Substitutions in a minibinder against an HTH LytTR-type domain-containing protein

The target, from Niastella yeongjuensis and possibly one domain of the full protein, has this sequence: MHTLQGVIITKQSIGSVEAMLPKKLFVRTHRSFIVSINKIKSFTSELVETDKTDIPIGKLFRNGVMKVFTP

The starting binder, 92 residues long, has this sequence: GNKKKKIRRITINVNIPPGAGKDEIREAFRIAGLRAITEMAKDDDDPDEEVEFEFKFTITSDKENPELKKLSKKELEKMFIKALVKAFEDLQ

Computed backbone of the complex, before any changes:
């Protein structure tokens, strides 16, 4: 039996990953970032602050982020 | 063609060390997950551009790793997805 030395291709989009996650626990803030809601310490219109980094809020995602905090 | 999302393809190699057991394989996937989200973060040109990120992972290992041979393609895909989600959480 051979080990996998060839290319194994998994095609997953960040949008499909987002769809797999509980919306009560995760919010997409940016085309490149999904943030755990319980790790958000504060936010502005442009970023969310967490323990480790400030994570940007893209314009297309701003309404979704704001809904988490002002339903 | 027609208006399509721009697709960013990110290739991540999962380095499985020689003689790796299950814990080392899991650790290799954890590192790969962190690299994947780091690569997504490098795109600064237009943060509001509609971009779909596609991940392609490859595996480098010793020939005939018995723990790796036990894993189906679907199980490997699940491990990568879990590693990606964990990587998001670990940055926060």
């Amino acid at each position: 039996m051979h080990t996998l030395q060839g290319v194994i291709i998994t095609k997953q989009s960040i949008g499909s990953v987002e769809a797999m996650l509980p919306k009560k626990l995760f919010v997409r803030t940016h085309r490149s970032f999904i943030v755990s809601i319980n790790k958000i310490k504060s936010f502005t219109s442009e970023l969310v602050e967490t323990d480790k980094t400030d994570i940007p809020i893209g314009k297309l995602f701003r309404n979704g982020v704001m809904k988490v905090f002002t339903p | 063609g027609n208006k399509k999302k721009k697709i960013r393809r990110i290739t991540i190699n999962v380095n499985i060390p020689p003689g790796a057991g299950k814990d080392e394989i899991r650790e290799a996937f954890r590192i790969a997950g962190l690299r994947a989200i780091t690569e997504m973060a490098k795109d600064d040109d237009d943060p509001d551009e509609e971009v779909e990120f596609e991940f392609k992972f490859t595996i480098t290992s010793d020939k005939e790793n018995p723990e790796l041979k036990k894993l189906s393609k679907k199980e490997l895909e699940k491990m990568f997805i879990k590693a990606l989600v964990k990587a998001f959480e670990d940055l926060q």

All structures and binding outcomes here are computed, and none is measured.

In the starting model, the binder's second strand runs alongside target residues Val7 to Ile14, and the acidic loop before it lies against target Arg31, Lys59 and Leu60. The binder's third helix passes over target Met20, Leu21, Phe26, Phe33 and Ile34, with the terminal Gln92 resting among target Val35, Lys39, Thr50 and Ile55. Substitutions always refer to the binder, and each candidate is built on the running best, initially the starting design.

1. With methionine in place of Ile59, in the second strand, affinity is estimated to be higher than that of the starting design. Ile59 only grazes target Gln5, Gly6 and Ile8, whereas Met59 forms backbone hydrogen bonds with target Gly6 and Val7 and packs against target Ile9. Binder Phe57 also gains backbone pairing with that Ile9. The flexible, unbranched side chain may let the strands settle closer together. This becomes the running best.

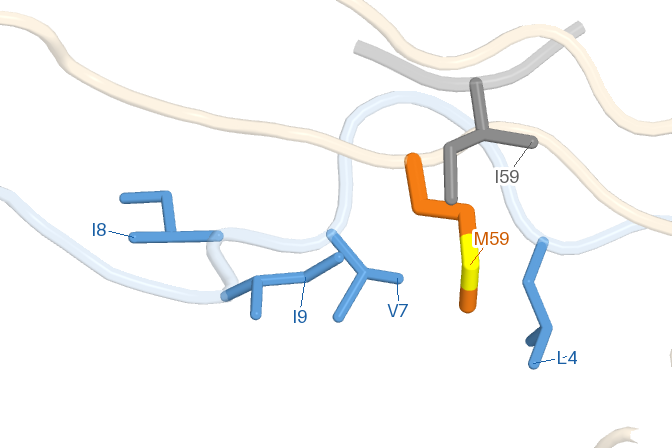
Methionine in place of Ile59 near target Leu4, Val7, Ile8 and Ile9, with the old side chain gray, the new one orange and target residues blue. Here and below, any dashes link polar atoms that lie close in one sampled model; the text follows the consensus of the predictions, so the two can differ.

2. With tryptophan in place of Lys63 and proline in place of Gln92, predicted binding is severely impaired. No reliable bound structure emerges. Loop residue Lys63 lies against target His2 and Leu4, while Gln92 hydrogen-bonds to the backbone of target Ile34 and Ser36. Proline lacks both that side-chain amide and a backbone NH, a plausible cost, though the tryptophan may also contribute.

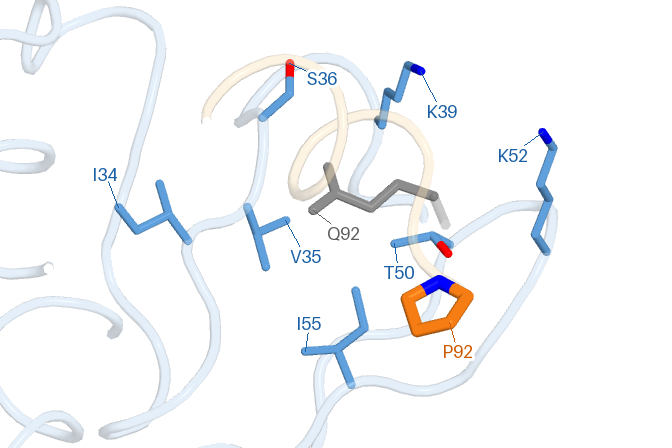
Proline in place of Gln92, overlaid on the earlier pose, with target Ile34, Ser36, Lys39 and Thr50.

3. Glutamine in place of Ser61 and leucine in place of Ile81 bring a predicted decline from the running best. Ser61 pairs its backbone with target Leu4, and Ile81, in the third helix, contacts target Gln12 and Met20. The model cannot place this candidate with confidence, so either the longer strand residue or the reshaped helix residue could be responsible.

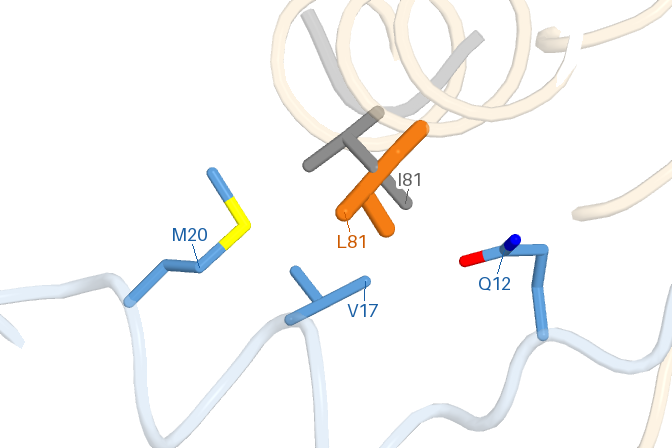
Leucine in place of Ile81, with target Gln12, Val17 and Met20.

4. With methionine in place of Phe53 and arginine in place of Gln92, the binder likely binds much more loosely. Its position on the target becomes uncertain. The strand residue Phe53 sits against target Ile14, Arg31 and Ser32, and methionine gives up its broad, flat ring. Arginine brings extra length and positive charge near target Lys39 and Lys52. Either could account for the loss.

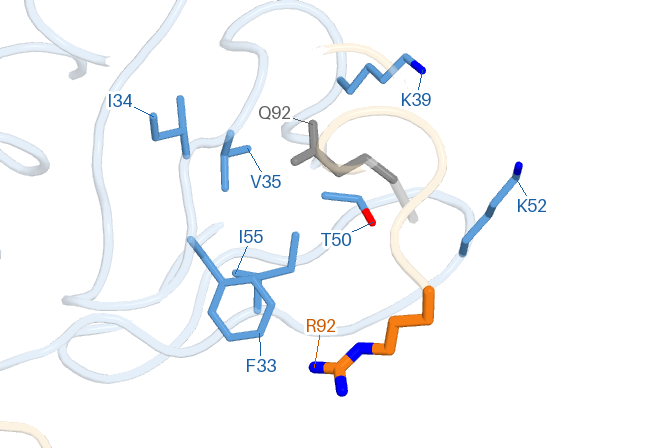
Arginine in place of Gln92, overlaid on the earlier pose, with target Ile34, Lys39, Thr50 and Lys52.

5. With methionine in place of Glu89, affinity is estimated to be far lower than that of the running best. Near the end of the third helix, Glu89 touches target Phe26 and hydrogen-bonds through its backbone to target Lys39. Methionine could in principle keep both contacts, yet no dependable complex is found. Negative charge near the lysine may matter, but the contacts do not establish this.

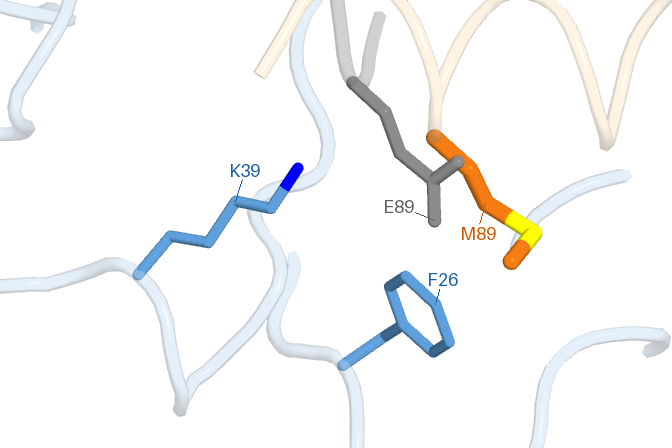
Methionine in place of Glu89, with target Phe26 and Lys39.

6. With tyrosine in place of Glu77 and arginine in place of Phe88, both in the third helix, modelled binding is greatly weakened. No clear binding mode remains. Glu77 hydrogen-bonds to target Thr10 and Gln12, and Phe88 covers target Ile14, Phe33 and Ile34. A charge on that hydrophobic patch is probably costly, although the tyrosine's effect cannot be separated from it.

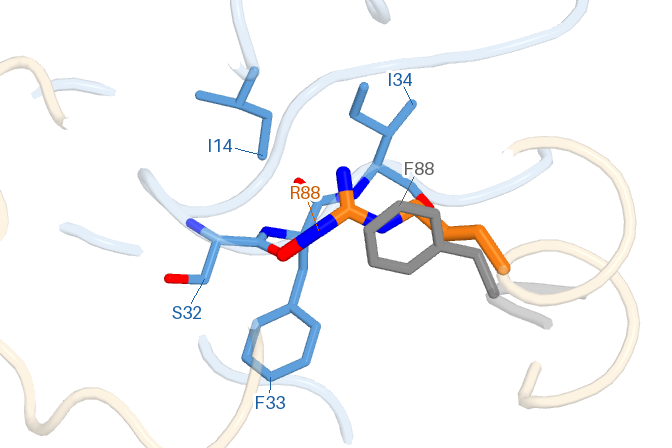
Arginine in place of Phe88, with target Ile14, Ser32, Phe33 and Ile34.

7. Phenylalanine in place of Met59 gives a steep predicted decline from the running best. The model no longer settles on a complex. Met59 combines backbone pairing to target Gly6 and Val7 with packing against target Ile9. Since isoleucine also fares worse than methionine here, hydrophobicity alone seems insufficient, and a rigid ring may not fit between the paired chains.

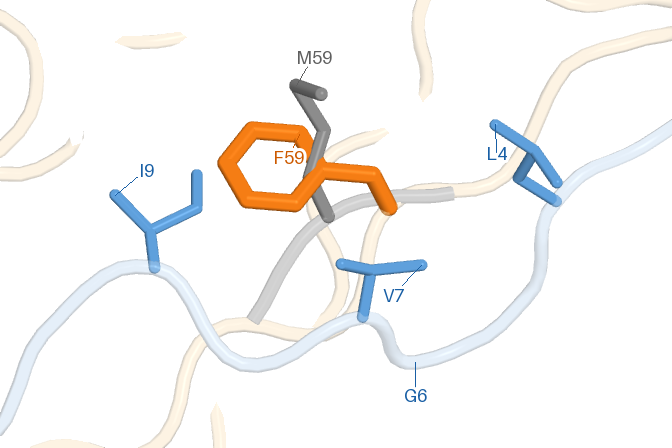
Phenylalanine in place of Met59, overlaid on the earlier pose, with target Leu4, Gly6, Val7 and Ile9.

8. With tyrosine in place of Glu49 and glycine in place of Glu89, the binder likely binds far more weakly. No trustworthy placement is obtained. Glu49, in the acidic loop, bonds through its backbone to target Arg31, as Glu89 does to target Lys39. Both substitutions remove a negative charge near a basic residue, and glycine may also loosen the helix. Their shares of the loss are unknown.

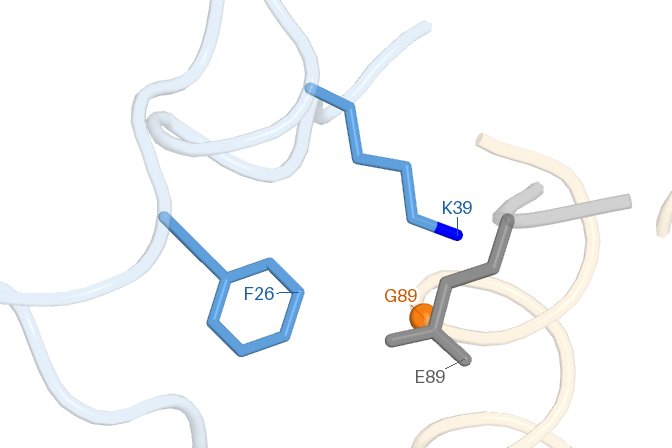
Glycine in place of Glu89, with target Phe26 and Lys39.

9. With leucine in place of Phe57 and isoleucine in place of Met59, estimated affinity falls far below that of the running best. The docking becomes unreliable. These residues pair with the target strand from Gly6 to Thr10. Restoring Ile59 undoes the first candidate's gain, which probably explains part of the drop, but leucine is not tested alone.

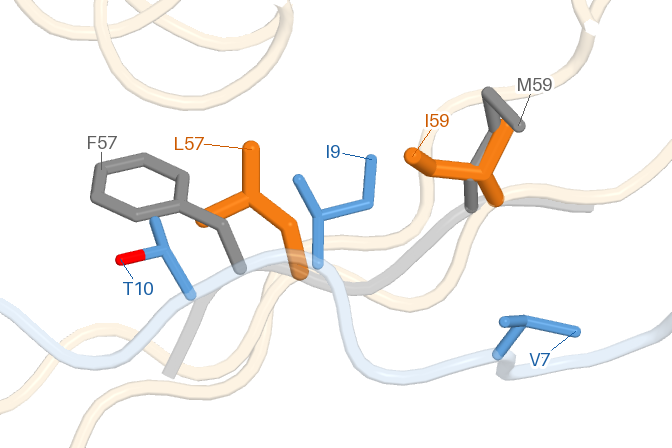
Isoleucine in place of Met59 and leucine in place of Phe57, overlaid on the earlier pose, with target Val7, Ile9 and Thr10.

10. With aspartate in place of Pro47, predicted binding is preserved. The proline, in the acidic loop, only brushes target Arg31, and the aspartate makes similarly faint contact with target His30 and Ile57 to Leu60. It forms no salt bridge, and binder Glu49 and Glu77 lose their hydrogen bonds to the target. The position appears peripheral, and the running best keeps proline.

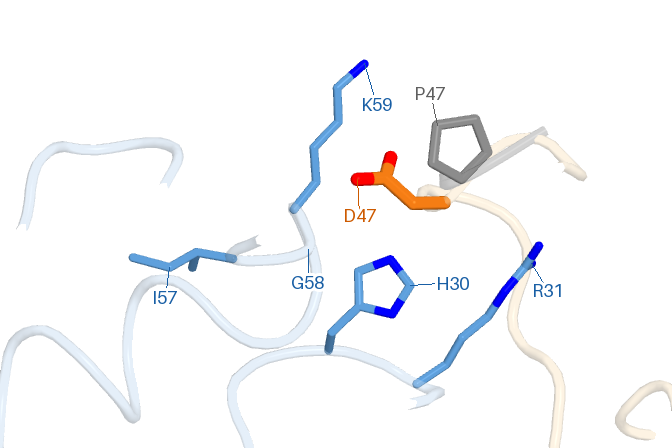
Aspartate in place of Pro47, with target His30, Arg31 and Lys59.

11. Tyrosine in place of Lys56 shows no real predicted departure from the running best. In the second strand, Lys56 touches target Ile8 and Lys11, while tyrosine keeps only Lys11. Binder Glu54 gains a salt bridge to that lysine, but binder Glu77 loses its hydrogen bonds to target Thr10 and Gln12. Gains and losses may cancel, and the substitution is not carried forward.

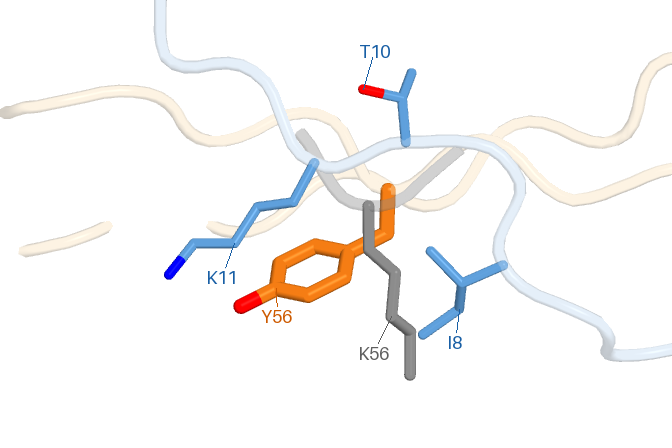
Tyrosine in place of Lys56, with target Ile8, Thr10 and Lys11.

12. With threonine in place of Ile81 and aspartate in place of Glu89, the binder likely binds much less tightly. No convincing complex is modelled. Threonine offers target Met20 a smaller, more polar surface, and aspartate has less reach toward target Phe26. Both also favor helices less than the residues they replace. Keeping the charge at position 89 is not enough in this pairing.

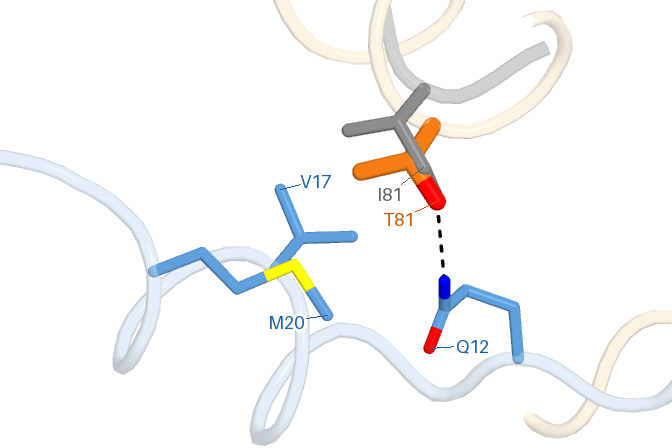
Threonine in place of Ile81, with target Gln12, Val17 and Met20.

13. With aspartate in place of Glu52 and histidine in place of Leu91, affinity is estimated to be much lower than that of the running best. The bound arrangement is unresolved. From the second strand, Glu52 hydrogen-bonds to target Ser13 and the backbone of target Ile14 and Gly15, and forms a salt bridge with target Arg28. Aspartate may be too short for this network. Helix residue Leu91 hardly meets the target, but histidine could still share the blame.

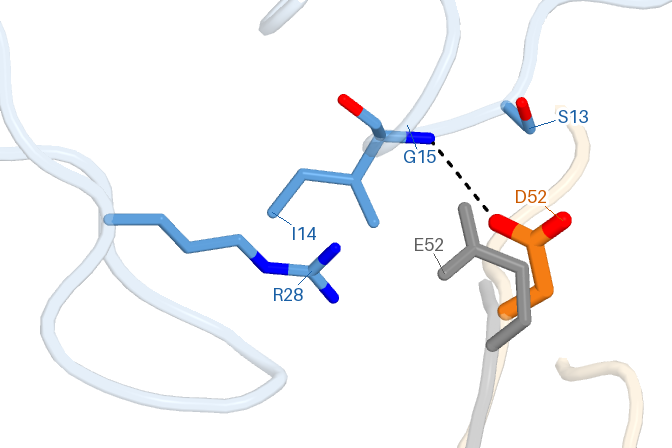
Aspartate in place of Glu52, with target Ser13, Ile14, Gly15 and Arg28.

14. With valine in place of Phe57 and methionine in place of Lys82, predicted binding is greatly improved. Val57 keeps the backbone pairing with target Ile9 and Thr10 and packs against both, where phenylalanine packs only against Thr10. Binder Phe29 now reaches target Ile9, and binder Phe55 reaches target Ile14. A compact, strand-favoring residue may allow a closer fit. Position 82, in the third helix, has no lasting target contact before or after, but an indirect contribution is possible. Both substitutions enter the running best.

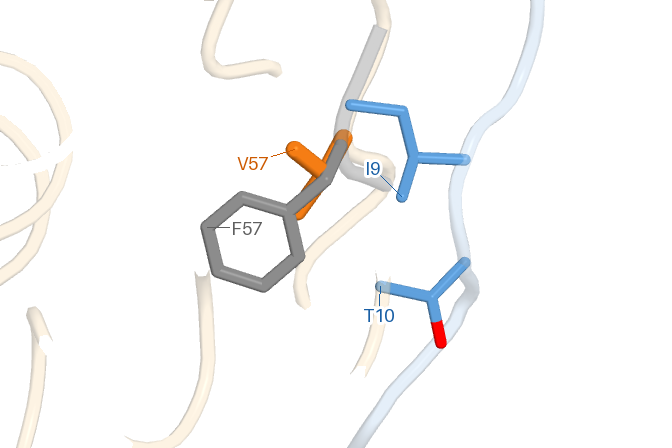
Valine in place of Phe57, with target Ile9 and Thr10.

15. Alanine in place of Phe55 causes a large predicted decline from the running best. This strand residue keeps its backbone pairing with target Gln12 but loses its contact with target Ile14. Binder Phe53 also loses its backbone bond to that Ile14, and binder Met40 its contact with target Ser32. The ring seems to support the surrounding interface as well as its own contact.

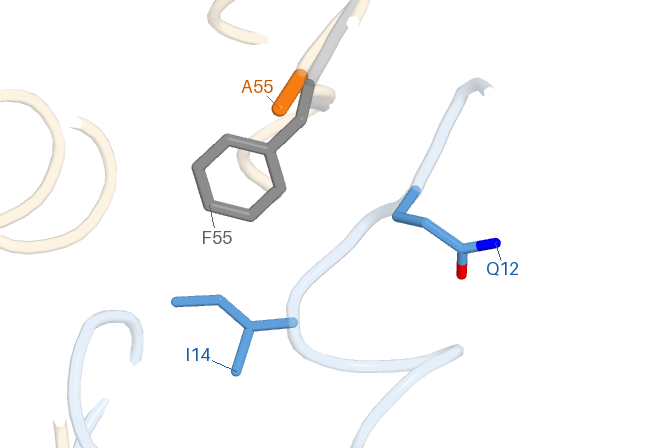
Alanine in place of Phe55, with target Gln12 and Ile14.

16. With valine in place of Glu49 and methionine in place of Glu89, the binder likely binds far more loosely. It has no well-defined position on the target. The original residues make backbone bonds to target Arg31 and Lys39, respectively. Met89 alone is strongly unfavorable in the fifth candidate and may suffice here too, leaving the valine's effect unknown.

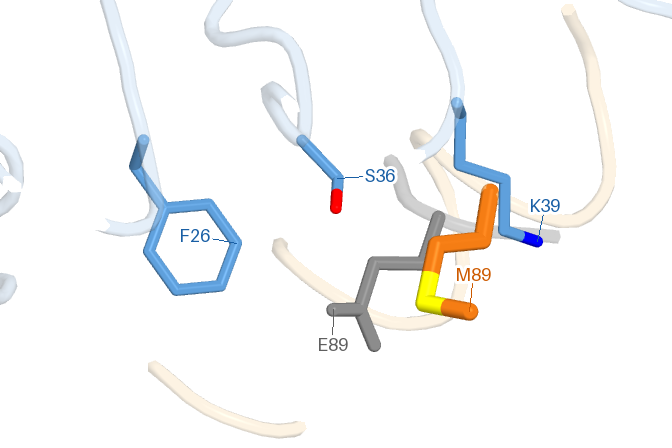
Methionine in place of Glu89, overlaid on the earlier pose, with target Phe26, Ser36 and Lys39.

17. With alanine in place of Ser61 and isoleucine in place of Leu91, affinity is estimated to be higher than that of the running best. Ala61 retains the backbone pairing with target Leu4. Ile91 trades a backbone hydrogen bond to target Thr53 for packing against target Phe33, plausibly extending the hydrophobic contact beside binder Phe88. Binder Phe55 and Thr58 also gain contacts with target Ser13 and Val7, respectively. Neither substitution is isolated, and both are kept.

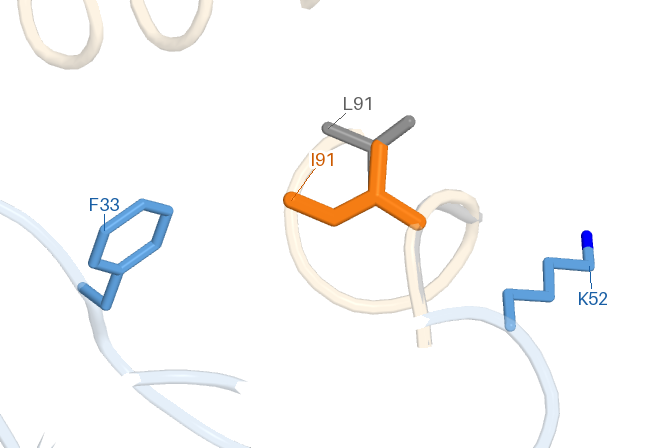
Isoleucine in place of Leu91, with target Phe33 and Lys52.

The last candidate is the overall best, carrying Val57, Met59, Ala61, Met82 and Ile91. It is predicted to bind far better than the starting design, with a confidently modelled interface.

Its sequence is: GNKKKKIRRITINVNIPPGAGKDEIREAFRIAGLRAITEMAKDDDDPDEEVEFEFKVTMTADKENPELKKLSKKELEKMFIMALVKAFEDIQ

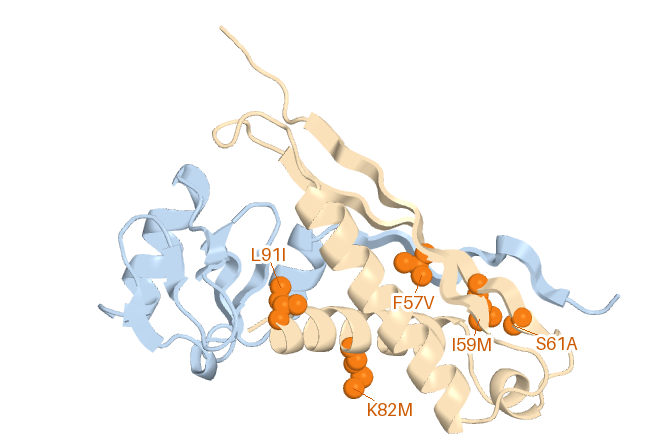
The final complex, with the target pale blue, the binder pale orange and side chains that differ from the start as orange spheres.

The predictions favor a binder that pairs its backbone with the target from His2 to Ile14, using side chains that fit closely along the way. Single substitutions support flexible methionine at binder position 59, against target Ile9, and a large hydrophobic residue, phenylalanine, at 55, against target Ile14. Compact valine at 57 and small alanine at 61 are favored as parts of paired changes. Binder positions 47 and 56 appear more tolerant.

In the third helix, the models favor hydrophobic Ile81 against target Met20, Phe88 and Ile91 against target Phe33, and glutamate at 89 near target Phe26 and Lys39. They also favor keeping binder Glu52 and Gln92, with their polar networks, Phe53, and the acidic loop beside target Arg31, although that evidence comes from contacts and paired substitutions.

The clearest things to avoid are isoleucine or phenylalanine at binder position 59, alanine at 55 and methionine at 89. With less certainty, the predictions also weigh against charge at 88, a shorter acid at 52 and any replacement of Glu89 or Gln92.